The target is an NAD-dependent protein deacylase from Micrococcales.

Target sequence: MSDDVSTSPGHPGPPSHAVSSTQDLAELAARLNSQLDAFDPAVLDLARTARRVAVLSGAGVSAESGVPTFRTPETGLWSRYSPQELATPEAWEDDPAVVWSWYVQRARMVRGVQPNAGHRALARWAQDVELTISTQNVDDLHERAGSRVLSHLHGSLFEFRCESCERPADRWQIGELRLDAPVDTDPQPLEPPECLECDARIRPGVVWFGEALPWDAFEAAEQSMTEADLVLVIGTSGIVQPAASLPLAALGLGVPVVEINPEATEFSAYADYTVRLPSGTALPLMMAKL

Starting minibinder sequence: MSKEKLNELQKVLLDALENGEDDDVILEKLFEVFPDEVDDEIRENAKAVAVPREDDYYIFVKVNEDKVMLFRIDKDGKHAKAVDISDLVR

Here is the predicted structure of the unmutated complex.
Amino acid sequence: MSDDVSTSPGHPGPPSHAVSSTQDLAELAARLNSQLDAFDPAVLDLARTARRVAVLSGAGVSAESGVPTFRTPETGLWSRYSPQELATPEAWEDDPAVVWSWYVQRARMVRGVQPNAGHRALARWAQDVELTISTQNVDDLHERAGSRVLSHLHGSLFEFRCESCERPADRWQIGELRLDAPVDTDPQPLEPPECLECDARIRPGVVWFGEALPWDAFEAAEQSMTEADLVLVIGTSGIVQPAASLPLAALGLGVPVVEINPEATEFSAYADYTVRLPSGTALPLMMAKL
Amino acid sequence: MSKEKLNELQKVLLDALENGEDDDVILEKLFEVFPDEVDDEIRENAKAVAVPREDDYYIFVKVNEDKVMLFRIDKDGKHAKAVDISDLVR
Repeated sequence: MSDDVSTSPGHPGPPSHAVSSTQDLAELAARLNSQLDAFDPAVLDLARTARRVAVLSGAGVSAESGVPTFRTPETGLWSRYSPQELATPEAWEDDPAVVWSWYVQRARMVRGVQPNAGHRALARWAQDVELTISTQNVDDLHERAGSRVLSHLHGSLFEFRCESCERPADRWQIGELRLDAPVDTDPQPLEPPECLECDARIRPGVVWFGEALPWDAFEAAEQSMTEADLVLVIGTSGIVQPAASLPLAALGLGVPVVEINPEATEFSAYADYTVRLPSGTALPLMMAKL
Repeated sequence: MSKEKLNELQKVLLDALENGEDDDVILEKLFEVFPDEVDDEIRENAKAVAVPREDDYYIFVKVNEDKVMLFRIDKDGKHAKAVDISDLVR
């Protein structure tokens, strides 16, 4: 390694291990084969026979692509805040420029990462079965991988509307945000634009803590899961609601539910089966067995 | 993969896999099934590892620095599949 002490312990280090030799390939093969043995055969049988698959996905799927979670501390302009404090109507009323600037930077950060193998596996599976995705995530990584998302339960980083009249922001106003630009390393507060119709502030189209979930999105997700042959709960952080209420409705009607999460969650006790792998590993391996 | 390629893959590889042929032989047989997808660089640098399992065989193939494929061949001779797993090595 040419790096010196300038790399801290746990520096990103060399890129992800490229398979450079037959021995490296054999080690990869042994690891992936062992991970495949983590699947209950019943899970694979359910996936093979399902014609209607409903997915509930959460922050873990986006974290595998490099999206910071709400547990990741803020830096810079936002260093005195937790993400939980920023994603509230109270913070919006107290300092709209700080909150607005935060959402612009989060949208830019999302545009700087790529969908992962889990996102792409779901998009490919949807070519063979009726597959619906309902997500807690506000990013567009499922869509960028080629999936059609049925419901964004918590809204979208890429939708904006007037906080008063609820009209969507004009495309010109959204274009001025330059959401495909890099994350600013020295961000300054940016005031939200005004609605062209009524002069109230344009707000991010996300659901803040304390706000009601969009009923139509929630109802569509619930119907999809109760009508499915198989429900997958992927990458939830262990938050029970609304993640648990949707697959619990499916369980109550006898629809099998599989949790895909590298760690146990509060939902794990209810799931019919669990797969203890990240979605970017589990889903491609499962597809290989189909 | 077309039905014809699927049948060819199974026919060419299953006997070699059941006989425990080494990975280089398995790789050469894969090249025979997909001749239009193999150039001189792939032939020189590609590597394969075959892993027997209870009901099938998995063949991991490093095609180049950026691409790894997984081939599955069922022992009953009725199903084969190819999956790009390059993202799993990143």

All structures and binding changes here are computed predictions, not measurements.

How does the binder's F34→L variant stack up against the starting design? Roughly level in predicted binding. Neither side chain makes lasting contact with the target from this loop position. Binder Y58 and R72 stop packing against target K289, at no apparent cost, and the start remains the working design.

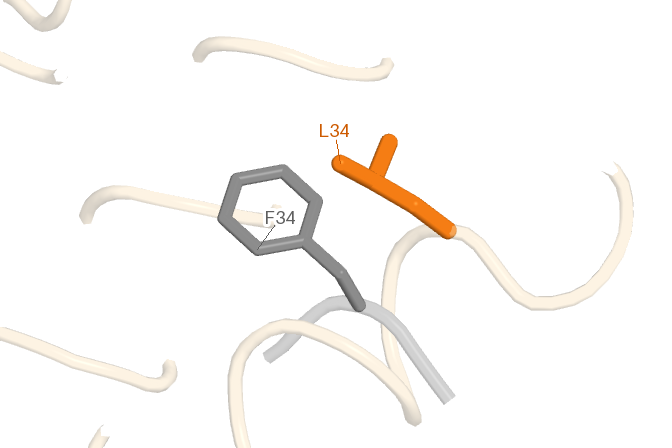
F34→L, with the old side chain gray and the new one orange; target residues, blue in close-ups, are too distant to appear. Only one of the repeated predictions is pictured each time, with dashes for its possible hydrogen bonds; a bond that most other predictions lack is treated as absent in the text.

Does R90→Y hold the target more tightly? Seemingly not; its predicted grip stays similar. The arginine at the binder's tip only grazes target H17, and tyrosine finds no steady partner, so R90 stays.

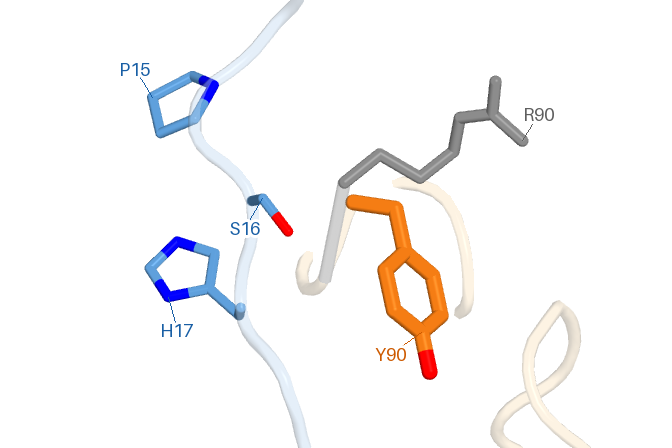
R90→Y beside target P15, S16 and H17.

Is binding preserved, improved or reduced following V49→Y + R53→M + D56→W + F60→A? Sharply reduced in the prediction, with no reliable placement of the binder. Binder V49 and F60 had covered target L25, A26, A29 and L32, while R53 and D56 formed salt bridges with target D37 and K289, respectively. Disturbing that hydrophobic patch is a plausible cause, but no substitution is isolated, and all are dropped.

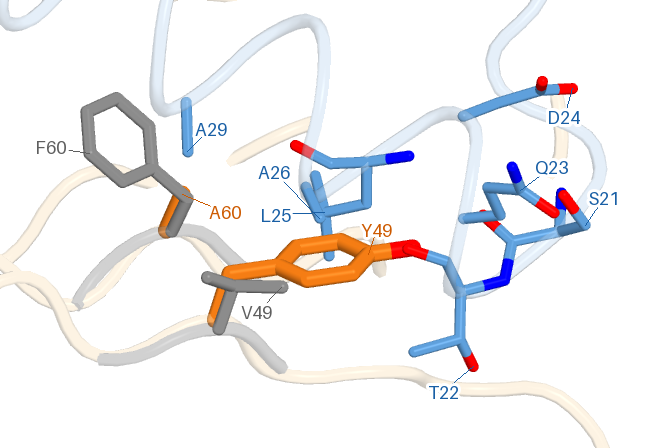
V49→Y + F60→A, overlaid on the earlier pose, near target L25, A26 and A29.

How does R53→N compare with the working design? Ahead of it in predicted binding. Asparagine keeps this loop's hydrogen bond to target N33, gives up the salt bridge to target D37, and removes a positive charge from beside target K289. Relief of that repulsion may outweigh the lost pairing. Elsewhere, binder L88 gains target L285, binder D56 and Y58 lose target K289, and binder F60 loses target L25. N53 is carried forward.

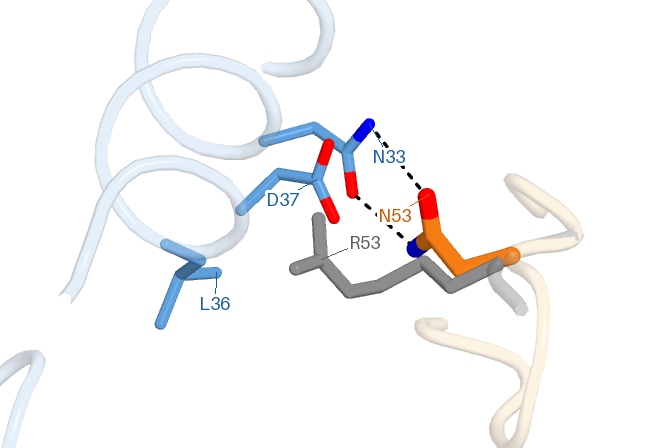
R53→N with target N33, L36 and D37.

Does K47→I + F60→R + L70→I + L88→Y tighten the hold? Seemingly not; the predicted grip loosens greatly, and the docking becomes uncertain. Binder K47 and L70 had only skimmed the target, but F60 rested on target A29 and L32, and L88 on target T281, P284 and L285. Charge at the first patch or extra bulk at the second could spoil the fit. None is kept.

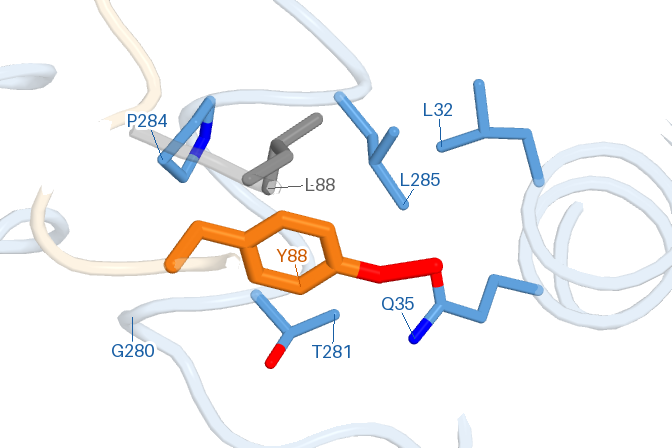
L88→Y among target L32, T281, P284 and L285.

Is binding preserved, improved or reduced after D87→I? Greatly reduced, the model predicts. Isoleucine still lies against target A117, but cannot replace the loop aspartate's salt bridge to target R120. Because this substitution comes alone, it suggests that the negative charge matters, and D87 stays.

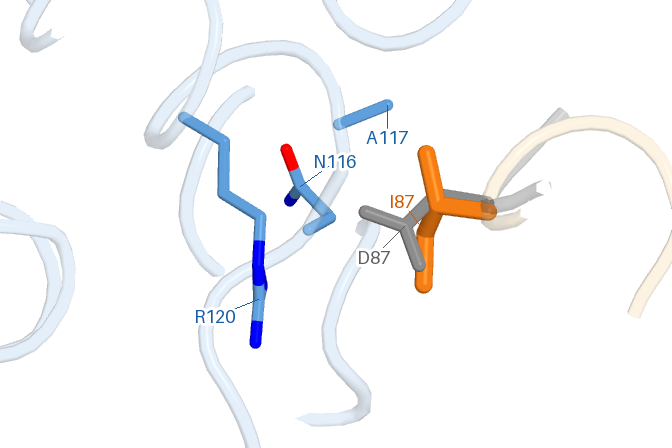
D87→I with target N116, A117 and R120.

Where does L70→R stand against the working design? Far behind in predicted binding. The strand leucine only brushes target L36 and A288, whereas arginine hydrogen-bonds to the backbone of target A288 and L290. The binder shifts: its K81 gains a salt bridge to target D128, but its V49 leaves target A29, and its V51 and N53 leave target N33. The new contacts apparently cost more than they return, so L70 remains.

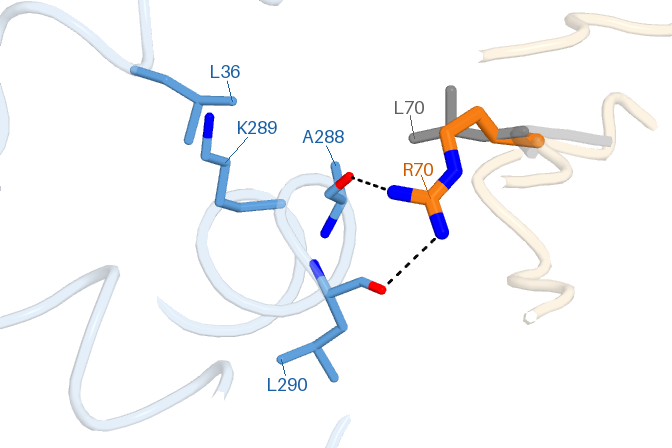
L70→R near target L36, A288, K289 and L290.

Does V89→A hold on more tightly? Seemingly yes, by prediction. Valine sits against target L28, while alanine just brushes target V19 and L28. Its loop neighbours, however, gain hydrogen bonds: binder D87 to the backbone of target A117, and the backbone of binder L88 to target R31. A smaller side chain may let the loop settle better. A89 joins the working design.

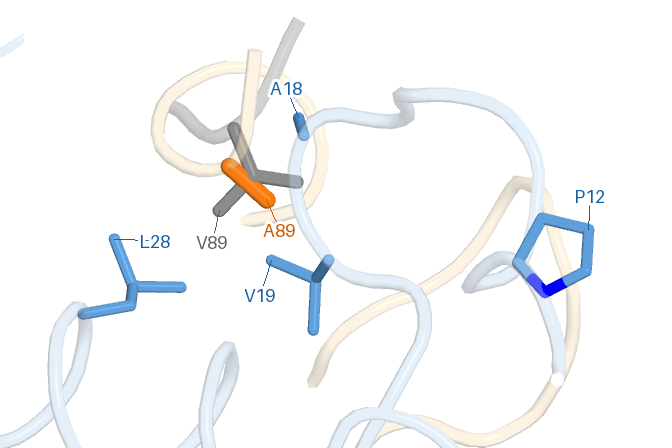
V89→A near target A18, V19 and L28.

Does A48→Q preserve, improve or reduce binding? It reduces predicted binding. Both side chains make only glancing contact with target L25 from the first strand, so the contacts do not explain the loss. A48 stays.

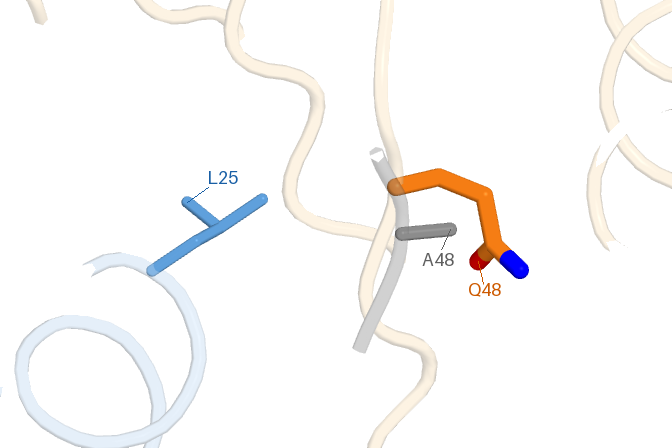
A48→Q beside target L25.

How does V51→I + I59→V + N64→T + D87→E stack up? Ahead in predicted binding, and all are carried forward. On the first strand, isoleucine adds target A29 to valine's contact with target N33. Glutamate keeps aspartate's links to target A117 and R120 and also reaches target N116. Binder positions 59 and 64 have no steady target contact before or after. This round alone cannot apportion the credit.

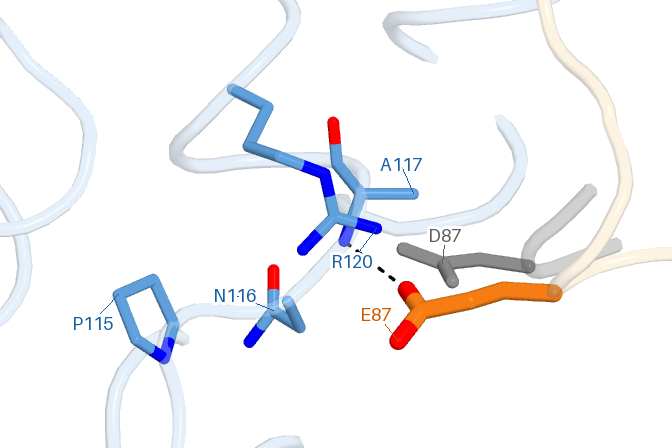
D87→E with target P115, N116, A117 and R120.

Does the reversal I51→V grip more tightly? Seemingly not; the modelled hold stays similar. Valine loses target A29 but keeps target N33, so isoleucine's extra contact probably does not account for the previous gain. The working design retains I51.

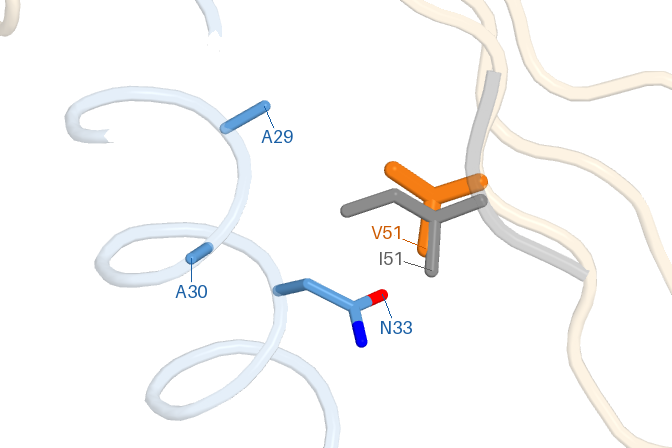
I51→V beside target A29, A30 and N33.

Is binding preserved, improved or reduced following N53→Q + L70→Y + I85→V + E87→R? Heavily reduced in the model, which finds no dependable binding arrangement. Arginine would face target R120 with a like charge where glutamate formed a salt bridge. That is a likely culprit, though glutamine may also misplace the hydrogen bond to target N33, and the lightly contacting binder positions 70 and 85 change too. The set is discarded.

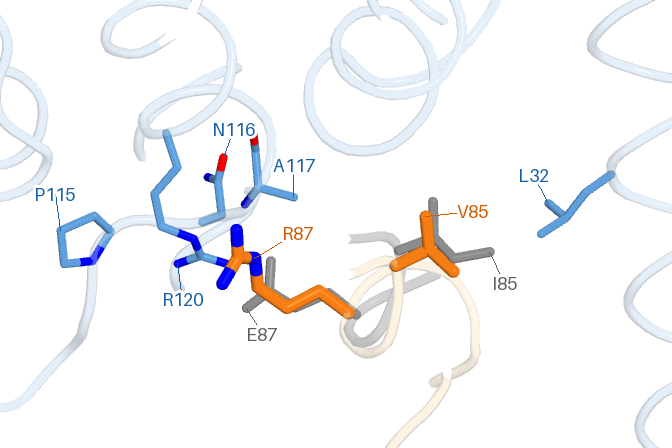
E87→R + I85→V, overlaid on the earlier pose, near target L32, A117 and R120.

How does F60→Q fare against the working design? Far behind in predicted binding, with the binder's placement uncertain. From the second strand, phenylalanine lies against target A29 and L32, a nonpolar surface that a polar amide probably covers poorly. This fits the earlier rounds containing alanine or arginine here, and F60 stays.

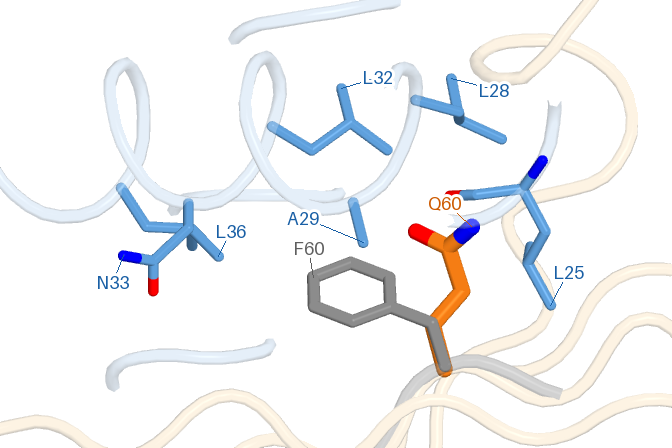
F60→Q, overlaid on the earlier pose, near target A29, L32 and L36.

Does K62→S + R72→F + E87→I + A89→F strengthen the hold? Seemingly not; the predicted grip is far looser, and no convincing complex emerges. Gone are the side chains that met target L25 (binder K62), hydrogen-bonded to the backbone of target A288 and K289 (binder R72), and paired with target R120 (binder E87). Binder position 89 also gains bulk beside target L28. Any of these could contribute, and none is kept.

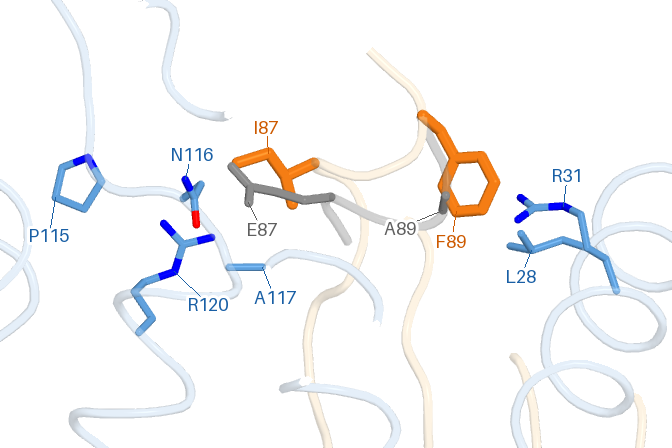
E87→I + A89→F, overlaid on the earlier pose, near target L28, R31, A117 and R120.

Is binding preserved, improved or reduced with N53→G + V83→I + E87→D + A89→L? Strongly reduced, by prediction. Glycine loses the hydrogen bond to target N33, and isoleucine on the fourth strand trades target P284 for M287. The new leucine only grazes target L28, while binder L88 loses its links to target R31, P284 and L285. Aspartate keeps glutamate's contacts, making it a less likely cause. These substitutions are dropped.

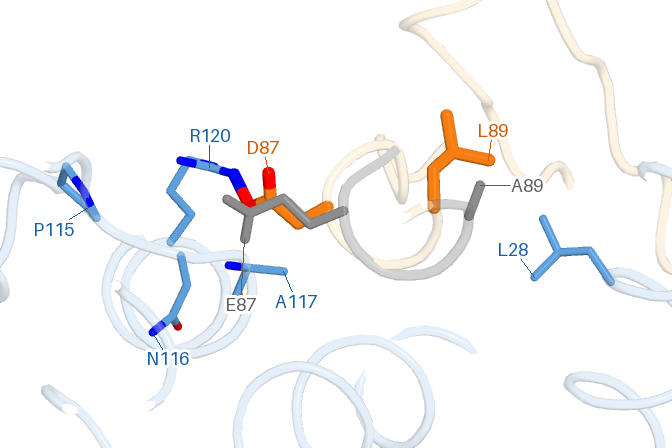
E87→D + A89→L near target L28, N116, A117 and R120.

The best design overall carries V51→I + R53→N + I59→V + N64→T + D87→E + V89→A and is predicted to bind far better than the start.

Final sequence: MSKEKLNELQKVLLDALENGEDDDVILEKLFEVFPDEVDDEIRENAKAVAIPNEDDYYVFVKVTEDKVMLFRIDKDGKHAKAVDISELAR

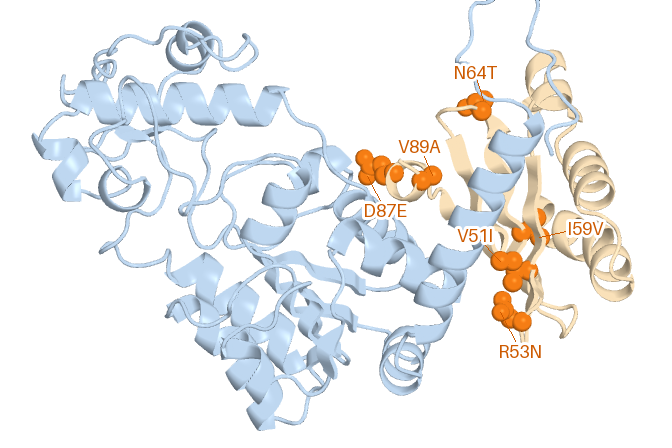
The final complex, with the target pale blue, the binder pale orange, and side chains that differ from the start as orange spheres.

So what does this target want from a binder? The predictions favor nonpolar strand residues over the target helix bearing L25, A29, L32 and L36. Binder F60 has the clearest support, alongside contacts from V49, Y58 and either isoleucine or valine at 51. They also favor an acid at binder position 87 to pair with target R120, and a neutral asparagine at 53 to hydrogen-bond with target N33.

In the binder's closing loop, they favor a small residue at 89 beside L88, which nestles against target L32, T281, P284 and L285. Binder K62, R72 and V83 complete the modelled interface, though none is tested alone. The things to avoid are a polar side chain at binder position 60, loss of the negative charge at 87, arginine at 70, glutamine at 48 and, probably, bulk at 89.